Substitutions in an antibody Fv modelled against UPF0250 protein E2O56_02265

A phenylalanine on one strand of the target, UPF0250 protein E2O56_02265 from Pseudomonadota, lay where the heavy and light chains of the starting antibody met. Around it spread a sheet surface of nonpolar side chains edged with lysines, and the site continued onto a neighbouring helix.

Target sequence: MSKQESVFEFPCEFPIKVVGKAAPSFQTTIMDIVRRHVPDLTEDSVRSTGSKKGKFVSLTITIVATGREQLDSIYRDLSSCDSVLMAL

Starting design: VH: QVQLEQSGAEVKKPGSSVKVSCKASGPSALGEWISWVRQAPGQGLEWMGRILPIVDKTNYAQKFQGRVTFTADKSTATSYMELRSLKSEDTAVYYCARDGFPEFDGDGEVWGLGTTVTVSS VL: DIVMTQSPLSLPVIPGEPASISCRSSQSLVDSDGVNILDWYLQKPGQSPQLLIYLASDRVSGVPDRFSGSGSGTDFTLTISRVEAEDVGVYYCLQSLPKSDPTFGGGTKLEIK

Structure prediction before any mutation:
């Protein structure tokens, strides 16, 4: 049987979405985490959207992903961050 | 608008495997998780795990670790759940759902209609 | 796994009367920011589950304001101030703390008398 149901090509553009409670330090905290694995990450890579009542914030951080291991490390670190409600 | 179309009902013998598909119709959304949830007849909901199709990242519920495999075909926007070594207690409706945070992702979560899998001798 | 216990299992209600459904977790569901990672779902007869309340108390857009969620830590309540016929179905709580597998409560079947 053919094994592959999908094939990922790296490098690829990958949007990381992270949701958390709105706080002044949230974006800086998340950017620091992602930058550990994406050293050339710039502020141009980030879009921020707040919820209607300002309670939550969503960050979309678009990176050029270089491999599966890089993404795994990013998501592991995001999942360990207490400020993160959901990493998508 | 995203809709999730699941494969049809299946009848299986104990010891065999089943593979259920979940196809997203409409524009494909990169970076979105697909979760799998099952419901035995007259019973509650049970989370089985999830897959992030763009990079084939998976999280399996502890109960199913080693027995379930999630895969995805990004070119067809289709996710798959394969459950092996079937037992009668695996008889259930199997749902796929696209994860989402309500205020940020349009309609938030989107659920498939479910796929009935019956395991009987 | 975090065990989610719902009560009652079955809840017959007269239309127009209030209803209250309890969900208790074996561990605290509050994160360091004080957010309770607890959701409520309704599964109407013959349908897929649908999210009603997320993060203990936030209603999904379009959910009537007669539905409200409350509680913190290990004890949570879904309240329907005036039950309507369309509210019939099975209600589930779900915890989805990032560091654990998501787990549903056993369900509460709401019925009209």
């Amino acid at each position: 049987m053919s094994k592959q149901e999908s094939v990922f090509e790296f490098p690829c553009e990958f949007p990381i979405k992270v949701v958390g409670k709105a706080a002044p330090s949230f974006q800086t905290t998340i950017m620091d985490i992602v930058r550990r694995h994406v050293p050339d990450l710039t502020e141009d890579s980030v879009r921020s959207t707040g919820s209607k009542k300002g309670k939550f914030v969503s960050l979309t951080i678009t990176i050029v992903a270089t491999g599966r291991e890089q993404l795994d490390s990013i998501y592991r670190d995001l999942s360990s961050c207490d400020s993160v409600l959901m990493a998508l | 608008q995203v809709q999730l179309e699941q494969s049809g009902a299946e009848v299986k013998k104990p010891g065999s495997s089943v593979k259920v598909s979940c196809k997203a119709s409409g524009p494909s959304a990169l970076g979105e998780w697909i979760s799998w949830v099952r419901q035995a007849p007259g019973q509650g909901l049970e989370w089985m795990g999830r897959i992030l199709p763009i990079v084939d990242k998976t999280n399996y519920a502890q109960k199913f670790q080693g027995r379930v495999t999630f895969t995805a075909d990004k070119s067809t926007a289709t996710s798959y759940m394969e459950l092996r070594s079937l037992k009668s207690e695996d008889t259930a409706v199997y749902y796929c759902a696209r994860d989402g945070f309500p205020e940020f992702d349009g309609d938030g979560e989107v659920w498939g209609l479910g796929t009935t899998v019956t395991v009987s001798s | 796994d975090i065990v989610m216990t719902q009560s009652p299992l079955s809840l017959p209600v007269i239309p127009g009367e209030p209803a209250s459904i309890s969900c208790r977790s074996s561990q605290s569901l509050v994160d360091s920011d004080g957010v309770n990672i607890l959701d409520w779902y309704l599964q109407k007869p013959g349908q897929s589950p649908q999210l009603l309340i997320y993060l203990a108390s936030d209603r999904v857009s379009g959910v009537p304001d007669r539905f409200s969620g409350s509680g913190s830590g290990t004890d949570f309540t879904l309240t329907i101030s005036r039950v309507e016929a369309e509210d019939v179905g099975v209600y589930y709580c779900l915890q989805s703390l990032p560091k654990s597998d998501p787990t549903f409560g056993g369900g509460t079947k709401l019925e009209i008398k």

Residues were numbered sequentially along each chain, without an antibody numbering scheme. All structures and effects on binding were computed, and experiments would be required to confirm them.

The first candidate, heavy F101→Y/E103→Q, gave a large predicted loss of binding. In CDR-H3, heavy F101 had rested against target V19, F56 and M86, while heavy E103 had touched target S51 and hydrogen-bonded to the backbone of target K52. The variant could not be placed reliably on the target, and the effects of the two substitutions could not be separated.

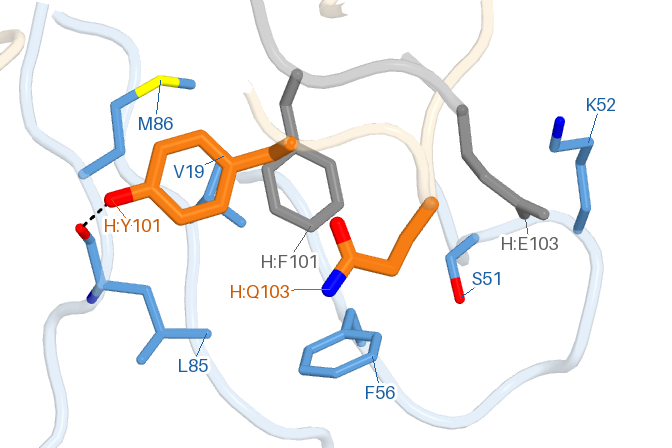
Heavy F101→Y/E103→Q, with old side chains in gray, new ones in orange and target residues, including V19, S51, K52, F56 and M86, in blue. In every panel, a dashed line is a polar contact in that particular model; the text goes by what most predictions agree on, which may be fewer bonds.

With heavy G31→R/V55→I, predicted binding was stronger. Heavy G31 had made no lasting contact, whereas the arginine lay against target F14 and P15. Heavy I55 kept the valine's backbone hydrogen bond to target R68 and its contact with target L71, and exchanged target F10 for packing against R68 and D72. Either larger side chain may have improved the fit, and both were carried forward.

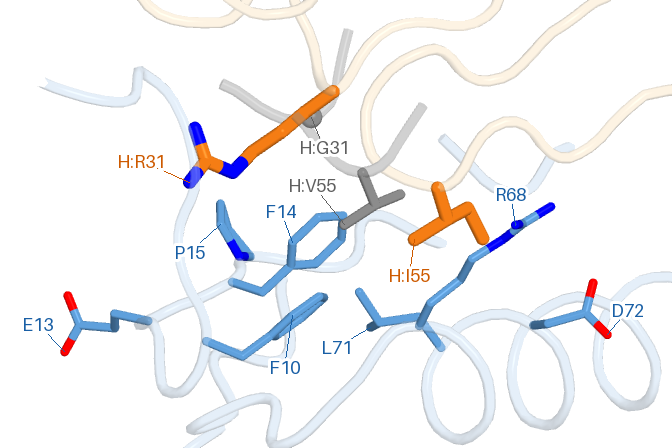
Heavy G31→R/V55→I beside target F10, F14, P15, R68, L71 and D72.

Heavy W33→V was predicted to diminish binding sharply. The tryptophan had covered target L88 and donated a hydrogen bond to the backbone of target A87. Valine has neither the reach nor a side-chain donor, which may explain why no dependable binding arrangement emerged.

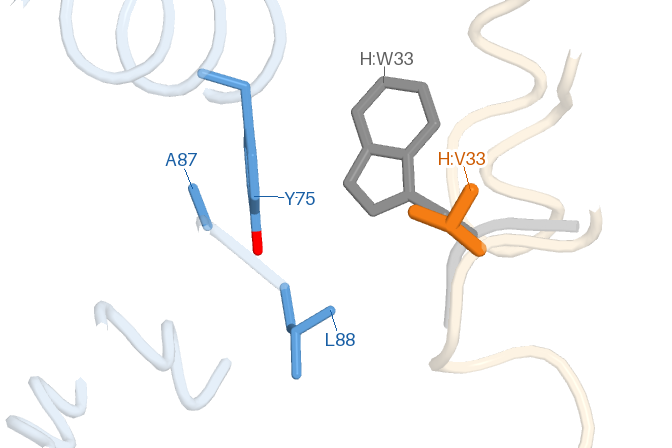
Heavy W33→V with target Y75, A87 and L88.

Made alone, heavy F101→Y left predicted binding much weaker. The phenylalanine had contacted target V19, F56 and L85, but the tyrosine met only target M86, and the antibody shifted on the target. The added hydroxyl was probably hard to accommodate in this nonpolar patch, and it could have been enough to account for the first candidate's loss.

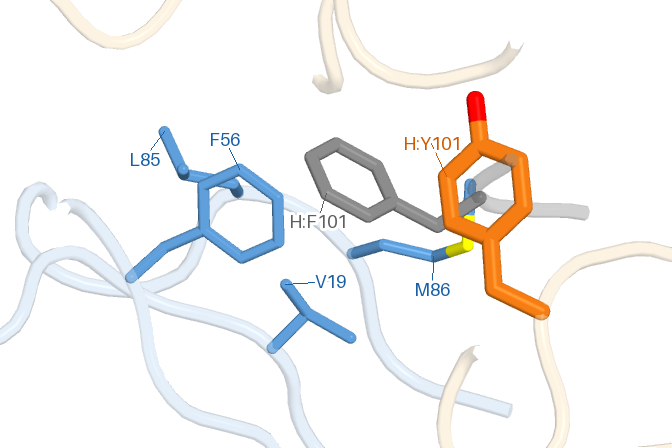
Heavy F101→Y with target V19, F56, L85 and M86.

After heavy K57→L/F101→I, predicted binding was essentially unchanged. Heavy L57 still touched target Y75 but lacked the lysine's salt bridge to target D72. Heavy I101 held on to target V19 and F56 and traded L85 for M86. Another hydrophobic side chain thus seemed able to stand in for the ring, although opposing effects of the two substitutions could have cancelled. Neither was kept.

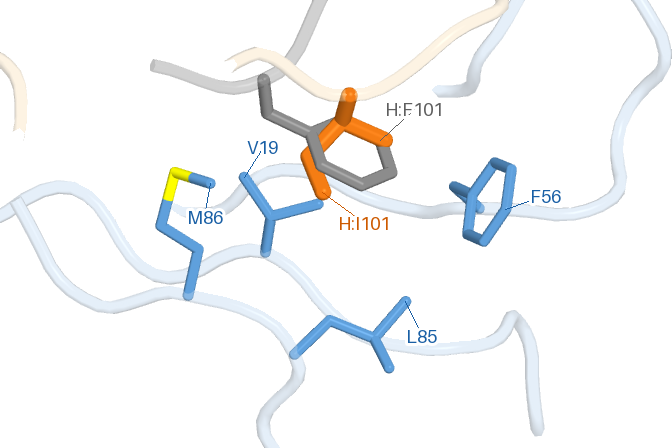
Heavy F101→I among target V19, F56, L85 and M86.

Heavy E32→Y/light I37→M brought a predicted gain. Heavy E32 had lacked a stable partner, and the tyrosine reached target L88. Light I37 had only grazed target L85, whereas the longer, more flexible methionine settled against it. Fuller burial of these two strand leucines was a plausible cause, though the share of each was unknown. This candidate became the best design so far.

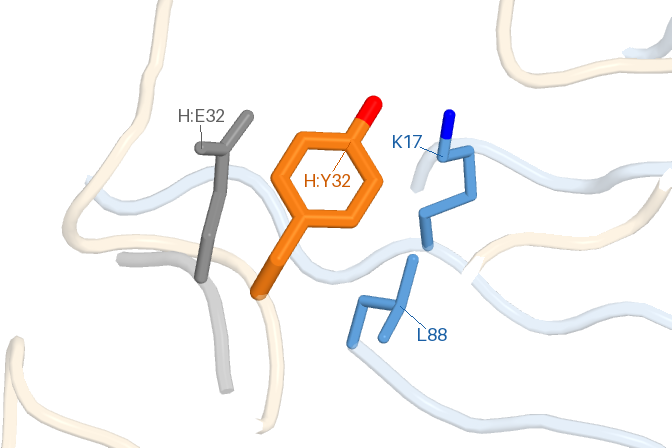
Heavy E32→Y near target K17 and L88.

Heavy D105→E was predicted to be harmful. The aspartate had formed a salt bridge with target K17, but the glutamate found no persistent contact, and heavy D107 paired with that lysine instead. Since the charge was preserved, the extra methylene probably left the carboxylate poorly positioned.

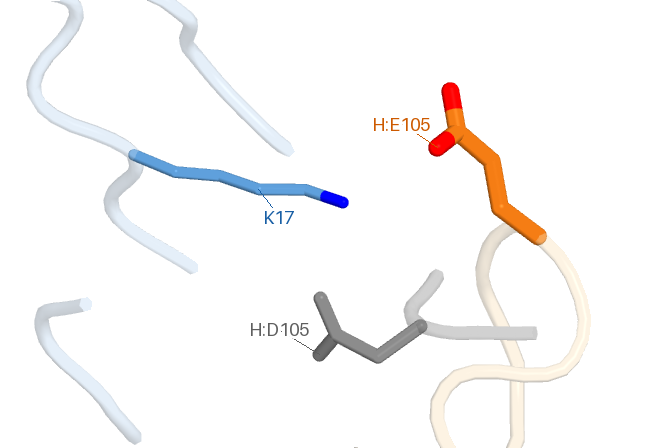
Heavy D105→E and target K17, with the old binder laid onto the new pose.

Predicted binding was greatly reduced by heavy F101→L/light D33→G. Heavy F101 had been seated among target V19, F56, L85 and M86, and light D33 had made a backbone hydrogen bond with target K21 and another hydrogen bond to target S83. The variant's position on the target was uncertain. Poorer filling of the nonpolar patch and a looser CDR-L1 could each have contributed.

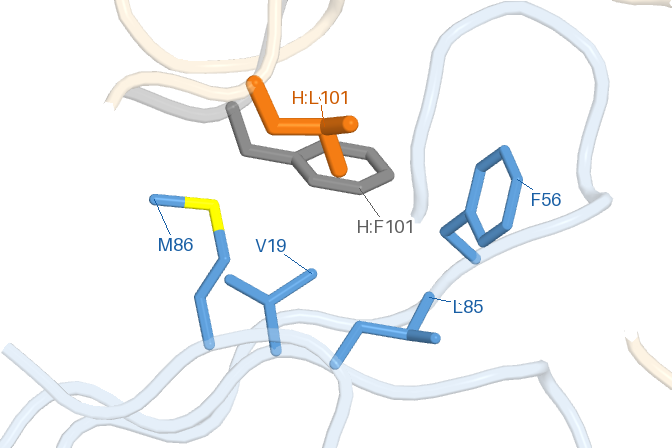
Heavy F101→L with target V19, F56, L85 and M86.

Heavy D105→Q/light K99→L produced a large predicted loss. The salt bridge from heavy D105 to target K17 disappeared, as did the contact of light K99 with target S80, and neither replacement engaged the target steadily. Light D33 also let go of target S83. Heavy D107 again paired with target K17, apparently without making up for these losses.

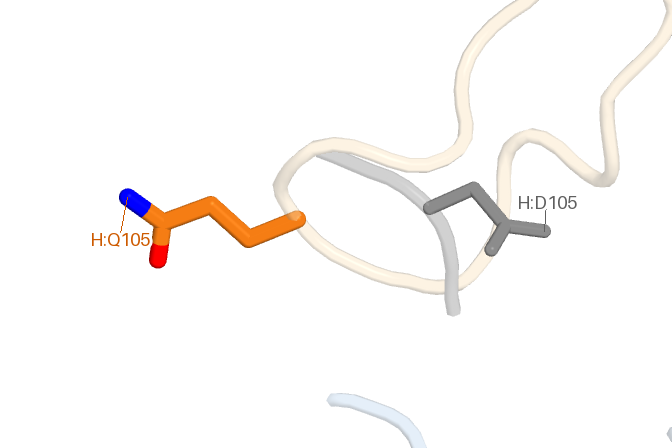
Heavy D105→Q, with the old binder superimposed on the new pose.

Light D31→N was predicted to boost binding. The aspartate had only brushed target D82 and L85, whereas the asparagine hydrogen-bonded to the backbone of target D82. Nearby, light S32 gained hydrogen bonds to the same residue, and light D33 came to rest on target K21. The amide likely helped both by supplying a donor and by removing a negative charge next to an acidic target residue. This substitution joined the best design so far.

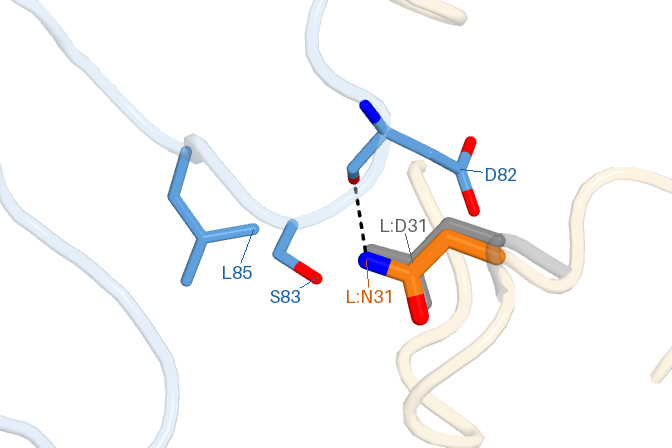
Light D31→N beside target D82, S83 and L85.

For heavy E103→Y/light K99→Y, predicted binding was weaker. Heavy E103 had lain along target S51 and K52, and the tyrosine met target F56 instead. Light Y99 preserved the contact with target S80 and added a hydrogen bond to its backbone. However, light Y54 and D58 lost their packing against target F56, and heavy D105 ceded target K17 to heavy D107. The new heavy-chain ring may have crowded a surface the light chain already used.

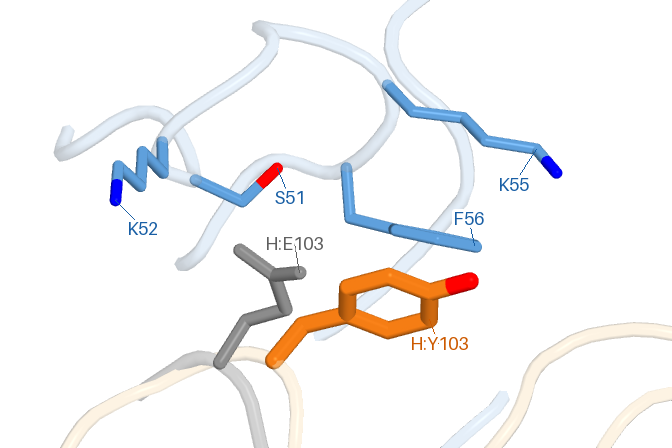
Heavy E103→Y with target S51, K52, K55 and F56.

Heavy D99→N/F101→N was predicted to be very harmful. Heavy N99 lost the aspartate's marginal contact with target M86. Heavy N101 retained target M86 but none of the ring's contacts with V19, F56 or L85, and the salt bridge between heavy D105 and target K17 also broke. A small polar residue in the hydrophobic patch was the likelier cause, although it was not tested alone.

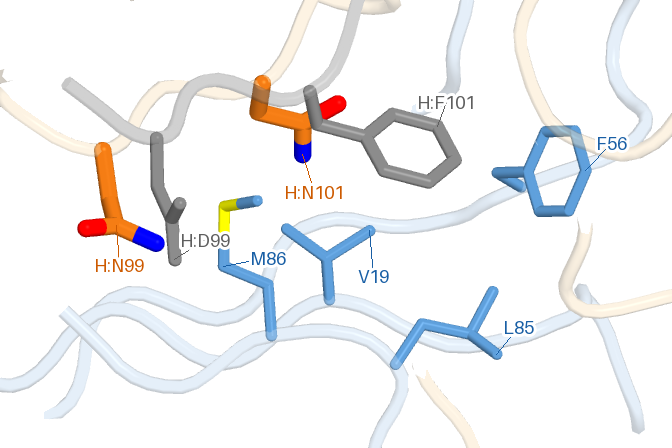
Heavy D99→N/F101→N with target V19, F56, L85 and M86.

With heavy I55→D, predicted binding was far weaker. The isoleucine had nestled among target F8, F14, L71 and Y75, with a backbone hydrogen bond to target R68. No trustworthy complex was obtained for the aspartate, probably because burying a carboxylate among these side chains would strip it of water with little in return.

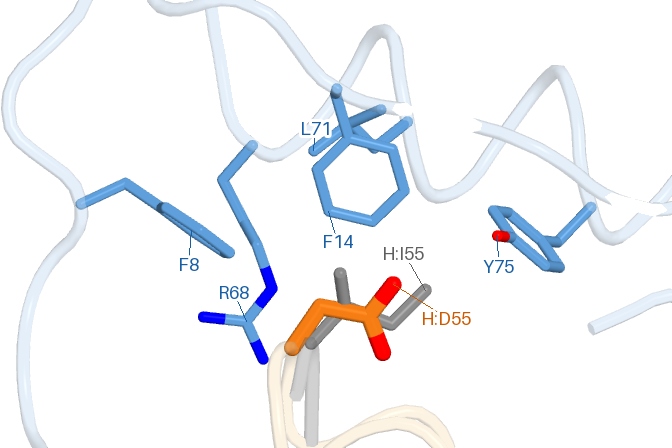
Heavy I55→D laid onto the earlier design's pose, with target F8, F14, R68, L71 and Y75.

Heavy I55→E/K57→N led to a severe predicted loss. The glutamate put a charge where heavy I55 had faced the same nonpolar cluster. The asparagine replaced a lysine that had formed a salt bridge with target D72 and leaned on target Y75 and R76. Any relief of repulsion from target R76 seemed insufficient, though the complex was too uncertain for new contacts to be assigned.

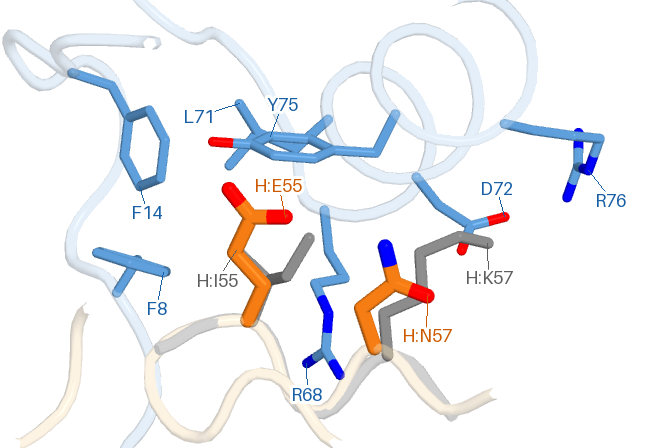
Heavy I55→E/K57→N laid onto the earlier design's pose, with target F8, F14, L71, D72, Y75 and R76.

Heavy D56→M/F101→L reduced predicted binding. Heavy D56 had formed a salt bridge with target R68, whereas the methionine merely skimmed target S6 and R68. Heavy L101 made only faint contact with target V19 and M86 and lost F56 and L85. Either change could have been responsible, but the contrast with isoleucine suggested that shape mattered at heavy position 101 as well as hydrophobicity.

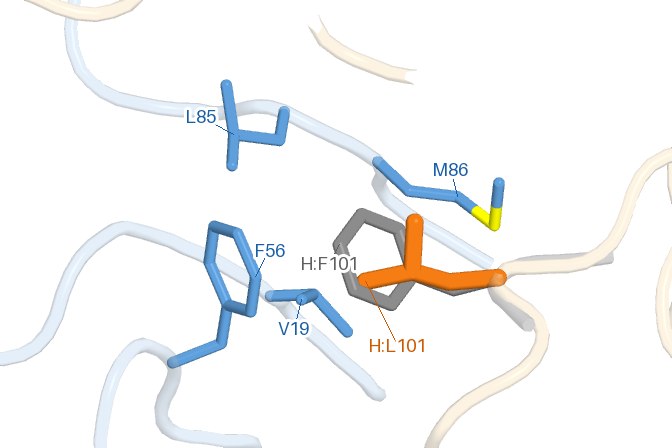
Heavy F101→L alongside target V19, F56, L85 and M86.

The best design overall carried heavy G31→R/E32→Y/V55→I and light D31→N/I37→M. Its interface was modelled with confidence, and its predicted binding was much stronger than that of the starting design.

Final design: VH: QVQLEQSGAEVKKPGSSVKVSCKASGPSALRYWISWVRQAPGQGLEWMGRILPIIDKTNYAQKFQGRVTFTADKSTATSYMELRSLKSEDTAVYYCARDGFPEFDGDGEVWGLGTTVTVSS VL: DIVMTQSPLSLPVIPGEPASISCRSSQSLVNSDGVNMLDWYLQKPGQSPQLLIYLASDRVSGVPDRFSGSGSGTDFTLTISRVEAEDVGVYYCLQSLPKSDPTFGGGTKLEIK

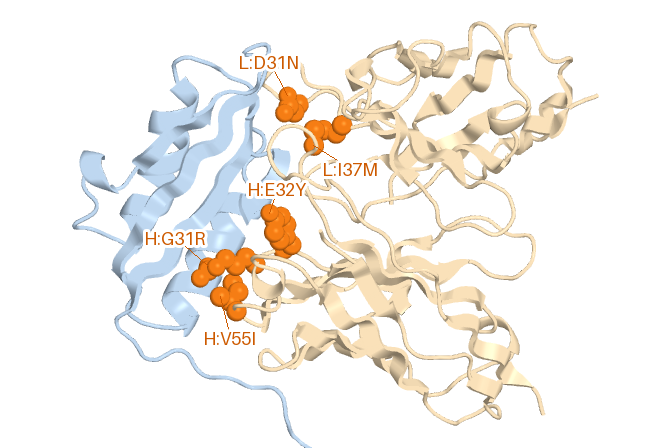
The whole final complex, with the target in pale blue, the binder in pale orange and the side chains that differ from the start as orange spheres.

The predictions favored close-fitting hydrophobic side chains on two target patches: phenylalanine, or possibly isoleucine, at heavy 101 against target V19, F56, L85 and M86, and isoleucine at heavy 55 against target F8, F14, L71 and Y75. Heavy F104 lay broadly across the sheet but was never varied. Tryptophan was preferred at heavy 33, near target A87 and L88, while heavy R31, heavy Y32 and light M37 added packing, each as part of a favorable pair. Among polar contacts, the predictions favored a short acid at heavy 105 for target K17 and a neutral donor at light 31 for the backbone of target D82. They disfavored polar groups at heavy 101, acids at heavy 55, a small side chain at heavy 33 and a longer one at heavy 105.